The target was a DUF6455 domain-containing protein from Salinarimonas.

Target sequence: MLSILTARTQANAESFRRMCDRTGYDPARAGEHPLAFALAARRCVFCRRTEACRVYLETPGDEAPDFCPNAFFFETRGEI

Starting antibody Fv, with each chain numbered sequentially: VH: EVKLEESGGGLVQPGGSMKLSCAASGFNFKYYDMDWVRQSPEKGLEWVAEIENGKDSPAIHYAESVKGRFTVSRDDSKSSVYLQMNSLRAEDTGIYYCSGLFLYYWGQGTLVTVSA VL: QVVLTQSPGIMSASPGEKVTITCSASSSGSFFYWFQQKPGTSPKLWIYSTYSKASGVPARFRGSGSGTSYSLTISRMEAEDAATYYCQQYYEYTTTFGGGTKLEIK

Predicted structure:
Amino acid sequence: MLSILTARTQANAESFRRMCDRTGYDPARAGEHPLAFALAARRCVFCRRTEACRVYLETPGDEAPDFCPNAFFFETRGEI
Amino acid sequence: EVKLEESGGGLVQPGGSMKLSCAASGFNFKYYDMDWVRQSPEKGLEWVAEIENGKDSPAIHYAESVKGRFTVSRDDSKSSVYLQMNSLRAEDTGIYYCSGLFLYYWGQGTLVTVSA
Amino acid sequence: QVVLTQSPGIMSASPGEKVTITCSASSSGSFFYWFQQKPGTSPKLWIYSTYSKASGVPARFRGSGSGTSYSLTISRMEAEDAATYYCQQYYEYTTTFGGGTKLEIK
Repeated sequence: MLSILTARTQANAESFRRMCDRTGYDPARAGEHPLAFALAARRCVFCRRTEACRVYLETPGDEAPDFCPNAFFFETRGEI
Repeated sequence: EVKLEESGGGLVQPGGSMKLSCAASGFNFKYYDMDWVRQSPEKGLEWVAEIENGKDSPAIHYAESVKGRFTVSRDDSKSSVYLQMNSLRAEDTGIYYCSGLFLYYWGQGTLVTVSA
Repeated sequence: QVVLTQSPGIMSASPGEKVTITCSASSSGSFFYWFQQKPGTSPKLWIYSTYSKASGVPARFRGSGSGTSYSLTISRMEAEDAATYYCQQYYEYTTTFGGGTKLEIK
């Protein structure tokens, strides 16, 4: 059953997907570390740093996402 | 290989203060939110507080039952999180667990007894 | 703020019986988890994201639910399943636990 998400949490979930794409996260790796993936997604759903995240996603480059509570997840592509 | 080790528990009188410590190893501590959870026979598991990761002024969230009396802090250079408990009450008695990675890792707990 | 009500508080089951433990939430929209705890040990994450078994959790365990109603089911009770089970929810920086269900083997 799909949870009813607010507009903010839906936007945050989309930002998580975009961060995965930006950092080269392979969706097949979710099966390798499914708990890490689920917790990273949850962390983004309620994230308060949405403006910094949006600016980062709109600015191409190689910079690490230092603002992001999930920085380690993205940098290691889902390793713990 | 992940380890969380709480320390600092013991016996304290009502109205007293106590500071708990949690030393972490085996993961990149500075990237993870850390939690305190306590347990008593009467209430079971009860979340106490969370301190988010972050370089400057990490956000902190408290359970209503401890707000204003307890203070969480972290020291990323020591991979440690702390719980300063003030104005302690009998109902604060319990085993205090340090927890990380969104309650996936748990220490063994440290006992806090608040009794006259 | 989200209050979790677990039922029953204590129950017994014989080997091979189906066990169902329930958890009611006062509101919807939370992420849901189950923990197992045996005496003298720390809680262990058992079920995450309502349905998913943590590493090492036997196939006989199943999480289910949505909205305000959640369940943990053991298809066939085994002696090693005797433990206390807690549901836990997370919503917008707030974590709460249910009161626990002590599951005993007959």

All structures here were modeled, and every effect on binding is a prediction drawn from them rather than a measurement.

The first mutant combined heavy p.Asn53Tyr + light p.Tyr48Trp. Heavy Asn53, in CDR-H2, had hydrogen-bonded to the target's Arg49 and Pro69, while light Tyr48, in the framework, lay against its Pro34, Leu35 and Ala38. With both in place, the binder was predicted to underperform the starting design, which remained the reference. The larger rings kept most contacts, but the hydrogen bond to Pro69 disappeared, as did a salt bridge from heavy Glu52 to target Arg43. Either replacement could have been responsible.

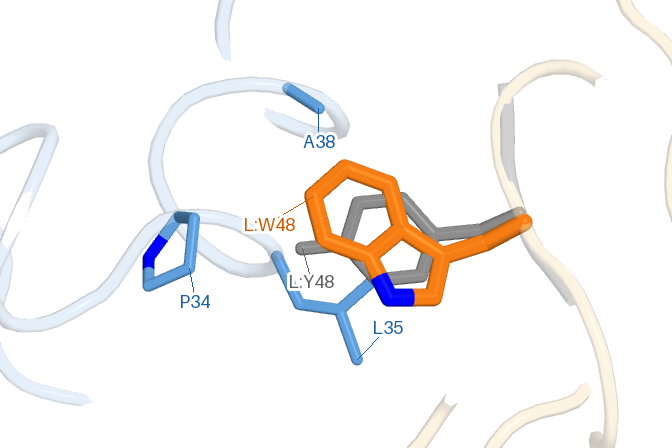
Light p.Tyr48Trp beside Pro34, Leu35 and Ala38, with the old side chain gray, the new one orange and target residues blue. Dashes in these pictures mark polar contacts in a single prediction; the discussion ignores those that don't recur across predictions.

The binder was next changed by light p.Tyr33Lys + p.Tyr93Thr. Light Tyr33 had hydrogen-bonded to target Arg42, and light Tyr93 had engaged target Phe46 and Arg48 through packing and bonds to their backbone. Severe impairment followed in the prediction. The mutant could not be placed reliably on the target. A lysine near Arg42 might have been repelled, and threonine offered little packing surface, but both explanations were conjecture.

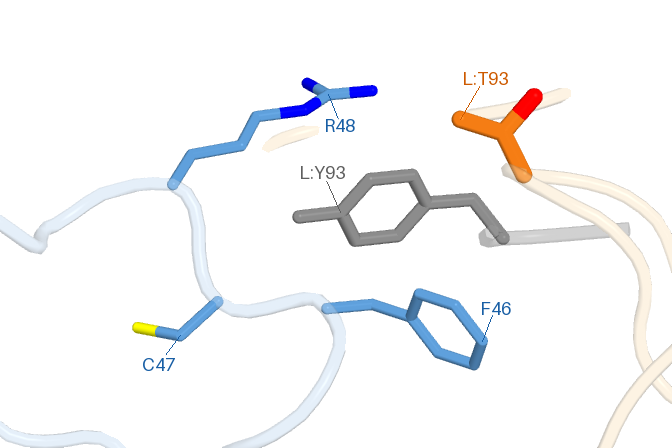
Light p.Tyr93Thr, superimposed on the earlier design's pose, near target Phe46, Cys47 and Arg48.

Heavy p.Asn53Gly + p.Tyr105His removed the side chain beside target Pro69 and altered a CDR-H3 residue that grazed target Ile80. Predicted binding was essentially unaffected, and the reference stood. Neither new residue held a steady contact, and heavy Glu52 again lost its salt bridge, although heavy Asn28 gained a hydrogen bond to the Ile80 backbone. Neither original side chain seemed essential.

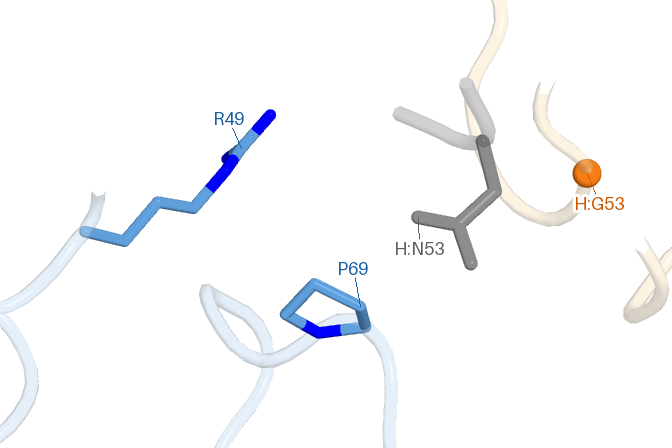
Heavy p.Asn53Gly near target Arg49 and Pro69.

Light p.Phe31Tyr + p.Tyr91Ile changed two rings around target Phe46, the first of which also met target Arg42 and Val45. The pair disfavored binding in the model and was dropped. Light Tyr31 kept the same partners, but light Ile91 only brushed Phe46. A branched side chain may have covered that ring poorly, though the added hydroxyl could also have carried a cost.

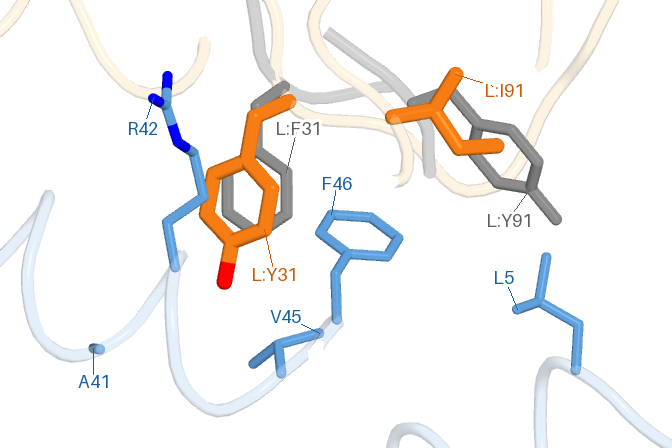
Light p.Phe31Tyr + p.Tyr91Ile with target Leu5, Ala41, Arg42, Val45 and Phe46.

Heavy p.Leu101Phe enlarged a CDR-H3 residue that rested on target Leu39 and Ile80. In this mutant the predicted interaction was strengthened, and it became the reference. The phenylalanine kept Leu39 and reached Leu35 and Ala36 in place of Ile80. Its broader ring probably covered more of this hydrophobic helical face.

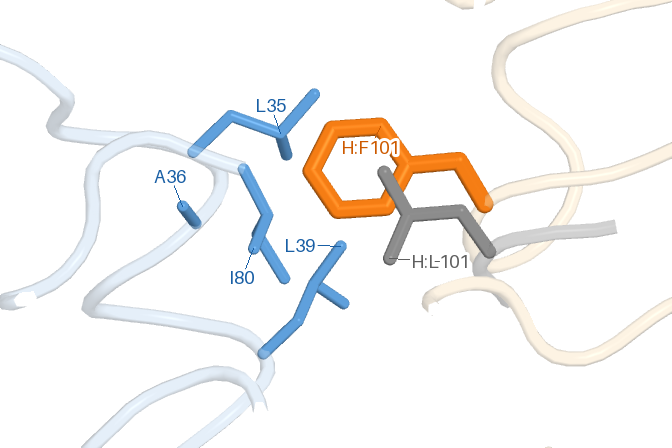
Heavy p.Leu101Phe with target Leu35, Ala36, Leu39 and Ile80.

Heavy p.Asn53Ile + light p.Glu92Asp came next. In the new reference, heavy Asn53 only skimmed the target, and light Glu92 lay against target Phe46. The model suggested a more potent binder, so both replacements were carried forward. Heavy Ile53 settled against target Pro69 and made a backbone hydrogen bond to Arg49, while light Asp92 kept Phe46 and formed salt bridges with target Arg8 and Arg48. The shorter acid may have held its charge better between the arginines, although the two replacements were not separated here.

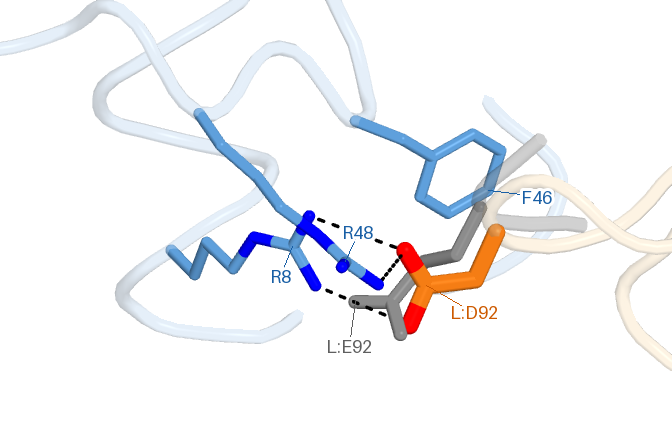
Light p.Glu92Asp with target Arg8, Phe46 and Arg48.

Heavy p.Ile53Ala + light p.Tyr90His trimmed the side chain on target Pro69 and replaced a CDR-L3 ring lying against target Arg42 and Phe46. With these in place, the binder appeared, in the model, to fall far short of the reference. Heavy Ala53 made only a glancing contact. Light His90 retained both partners, but light Asp92 slipped off Phe46. Either change might have loosened the fit.

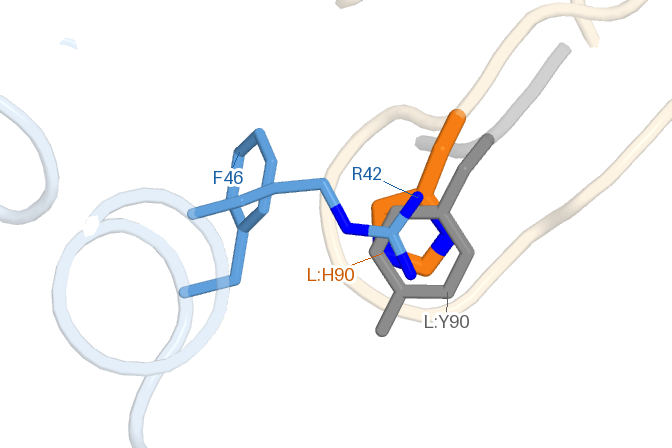
Light p.Tyr90His against target Arg42 and Phe46.

Light p.Tyr93Asn altered a residue that then hydrogen-bonded to target Arg43 and the Phe46 backbone and leaned on Phe46 and Arg48. The computed consequence was impaired binding, and the tyrosine stayed. Asparagine made only faint contact with those residues. Although able to hydrogen-bond, it presumably lacked the reach and flat surface of the ring.

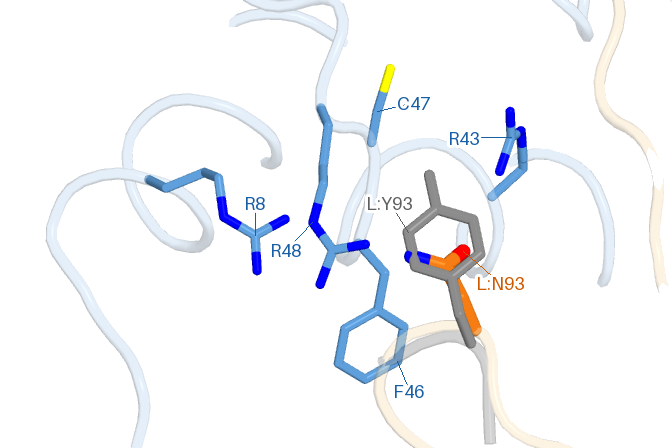
Light p.Tyr93Asn with target Arg8, Arg43, Phe46, Cys47 and Arg48.

Heavy p.Phe102Leu + light p.Gly29Ser was then examined. Heavy Phe102 had contacted target Leu39, Arg42 and Arg43, whereas light Gly29 hardly reached target Ser3. Predicted binding was enhanced, making this mutant the reference. Heavy Leu102 gave up Arg43 but added Leu35 and Ala38, and heavy Tyr32 gained a hydrogen bond to the target's Ile80 backbone. Light Ser29 had no persistent contact, so a better fit of leucine along the helix was the likelier explanation, though it was not isolated.

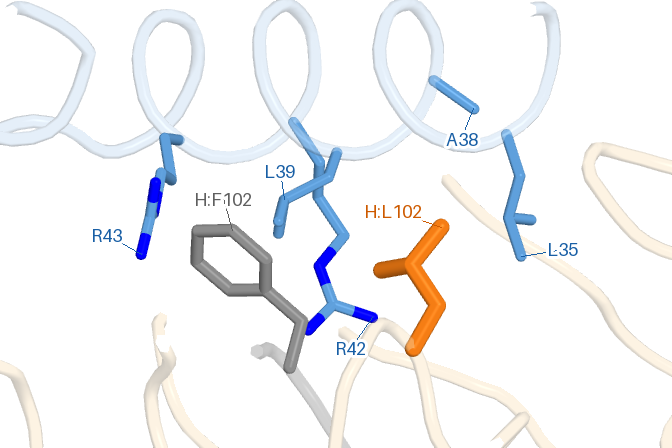
Heavy p.Phe102Leu with target Leu35, Ala38, Leu39, Arg42 and Arg43.

Light p.Tyr90His was tried alone, again replacing the ring against target Arg42 and Phe46. It strongly disfavored binding in the prediction and was discarded. Histidine still touched both residues, yet light Asp92 and Tyr93 lost their packing against Phe46. Tyrosine therefore seemed to support the arrangement of CDR-L3 around Phe46 in a way that the smaller, more polar ring could not.

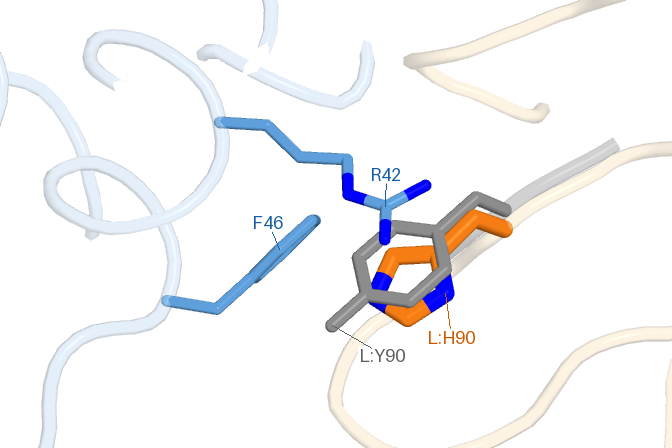
Light p.Tyr90His beside target Arg42 and Phe46.

Light p.Ala54Ile enlarged a CDR-L2 residue with no regular target contact. The modeled interaction was preserved without clear gain, so the reference was kept. Isoleucine reached target Leu35, but light Tyr48 lost target Pro34, and the two effects may have canceled.

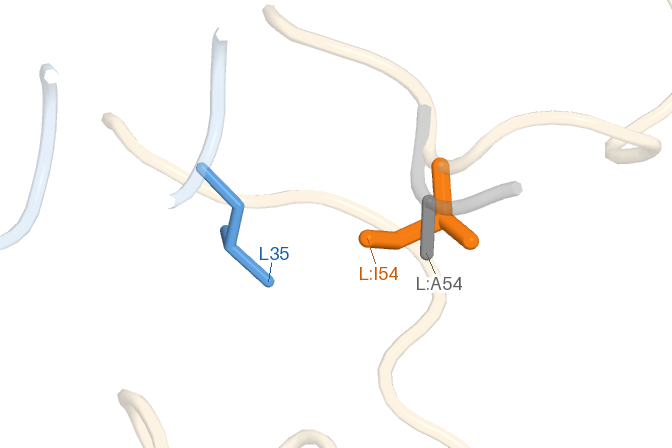
Light p.Ala54Ile beside target Leu35.

Light p.Tyr93Phe removed the hydroxyl from the residue that lay against target Phe46 and Arg48 and bonded to the Phe46 backbone. The mutant was predicted to be about as potent as the reference and was not adopted. The hydrogen bond vanished while the packing remained. Together with the asparagine result, this suggested that the ring mattered more than its hydroxyl.

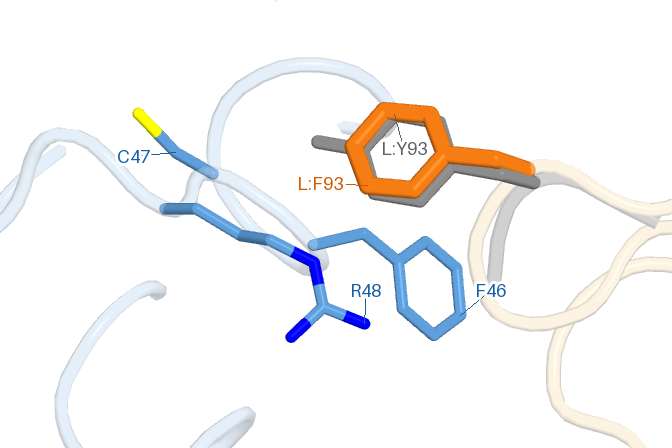
Light p.Tyr93Phe with target Phe46, Cys47 and Arg48.

Light p.Tyr33Leu + p.Tyr90Arg replaced both the tyrosine hydrogen-bonded to target Arg42 and the one lying against Arg42 and Phe46. With these in place, the binder was expected to underperform the reference by a wide margin. Light Leu33 lost contact, light Arg90 put a positive charge close to Arg42, and heavy Leu102 came away from target Leu35 and Ala38. Repulsion and the missing hydrogen bond were both plausible causes, alongside the loss of light Tyr90, which histidine had also failed to replace.

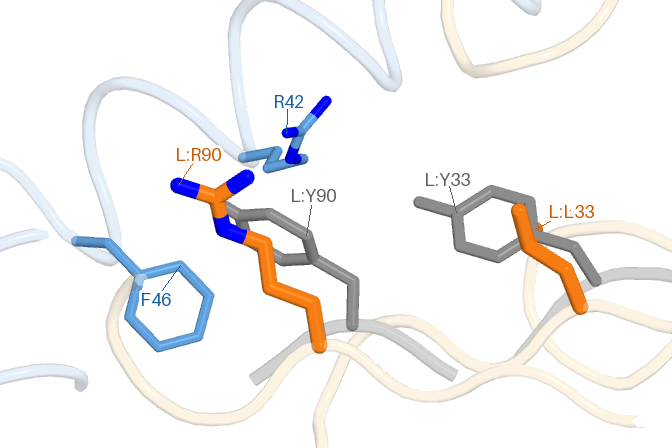
Light p.Tyr33Leu + p.Tyr90Arg near target Arg42 and Phe46.

The binder was then changed by heavy p.Ile53Ala alone, shortening the side chain on target Pro69. No net effect on binding was predicted, and isoleucine was retained. Alanine lost Pro69, while heavy Lys55 gained a salt bridge to target Asp66, perhaps in compensation. This tolerance pointed to light p.Tyr90His as the main liability in their earlier pairing, and hinted that light Asp92 had mattered more than heavy Ile53 when those two arrived together.

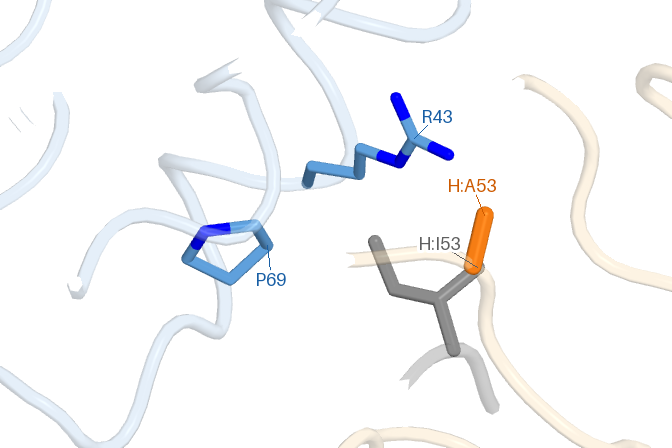
Heavy p.Ile53Ala near target Arg43 and Pro69.

Light p.Tyr91His was examined at another of the rings touching target Phe46. Computed binding was essentially unaffected, leaving the reference unchanged. Histidine maintained the contact that isoleucine had largely lost, suggesting that a smaller flat ring sufficed here, unlike at light position 90.

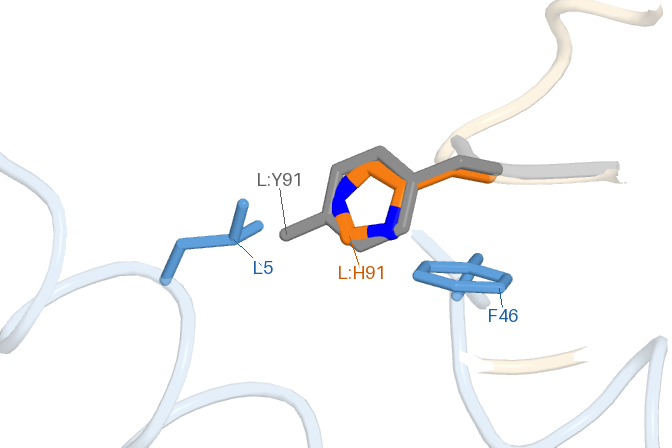
Light p.Tyr91His with target Leu5 and Phe46.

Heavy p.Leu102Phe + light p.Phe31Tyr restored the original ring where leucine had met target Leu35, Ala38, Leu39 and Arg42, and added a hydroxyl to the ring on target Arg42, Val45 and Phe46. The combination disfavored predicted binding and was set aside. Heavy Phe102 touched only Leu39 and Arg43, heavy Phe101 lost Leu35, and light Tyr31 lost Val45. This fitted a preference for leucine at heavy position 102, but light Tyr31, present in an earlier weaker mutant too, may have contributed.

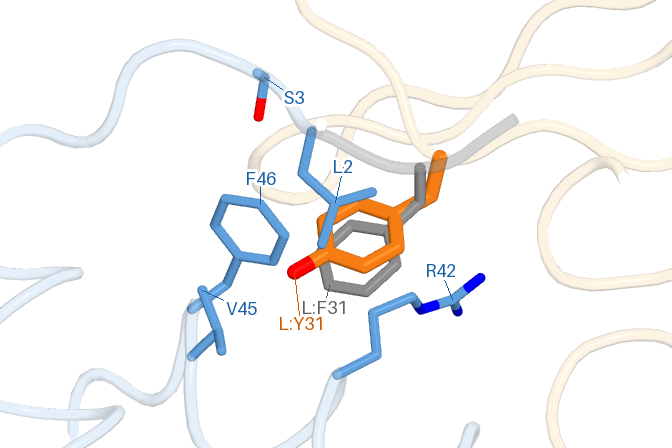
Light p.Phe31Tyr with target Leu2, Ser3, Arg42, Val45 and Phe46.

Heavy p.Lys30Arg + light p.Tyr91His paired a CDR-H1 position lacking steady contact with the ring beside target Phe46. In this mutant the predicted interaction was preserved, and the reference again stood. Heavy Arg30 merely grazed target Phe72, probably too lightly to matter, and light His91 kept Phe46 as before.

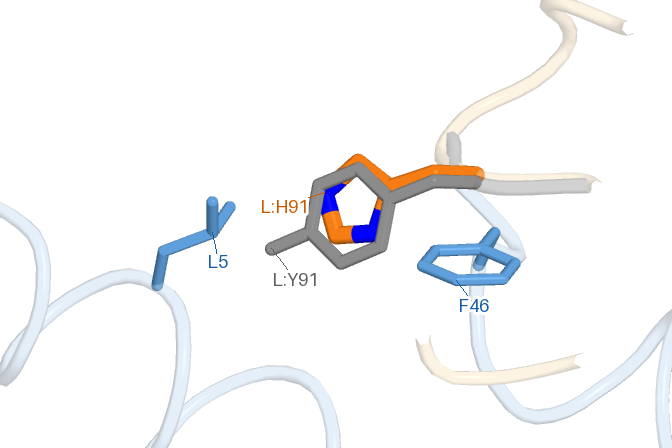
Light p.Tyr91His next to target Leu5 and Phe46.

The best design overall carried heavy p.Asn53Ile + p.Leu101Phe + p.Phe102Leu and light p.Gly29Ser + p.Glu92Asp. It had a confidently modeled interface and was predicted to bind far better than the starting design.

Final sequence: VH: EVKLEESGGGLVQPGGSMKLSCAASGFNFKYYDMDWVRQSPEKGLEWVAEIEIGKDSPAIHYAESVKGRFTVSRDDSKSSVYLQMNSLRAEDTGIYYCSGFLLYYWGQGTLVTVSA VL: QVVLTQSPGIMSASPGEKVTITCSASSSSSFFYWFQQKPGTSPKLWIYSTYSKASGVPARFRGSGSGTSYSLTISRMEAEDAATYYCQQYYDYTTTFGGGTKLEIK

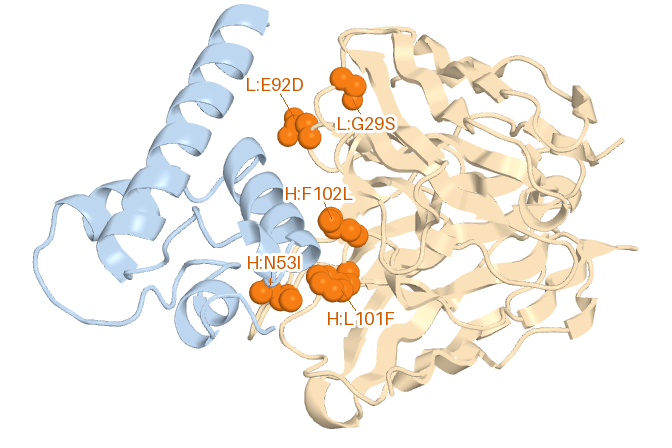
The final complex, with the target pale blue, the binder pale orange and side chains that differ from the start as orange spheres.

The predictions favored hydrophobic cover for the target's helical face from Leu35 to Leu39, with phenylalanine at heavy 101 and probably leucine at heavy 102, flanked by heavy Tyr104 and light Leu45 and Tyr48. Around target Arg42 and Phe46 they favored aromatic side chains: tyrosine at light 90 above all, tyrosine or phenylalanine at light 93, and tyrosine or histidine at light 91. Light Phe31 and Tyr33 were best left alone, though neither was changed in isolation. Acids complemented the target's arginines, with light Asp92 facing Arg8 and Arg48 and heavy Asp33 facing Arg43, while heavy position 53 tolerated small side chains.

The changes to avoid, according to the models, were histidine at light 90, small polar residues at light 93, and probably any positive charge near target Arg42. Added contacts at the rim brought no clear predicted gain.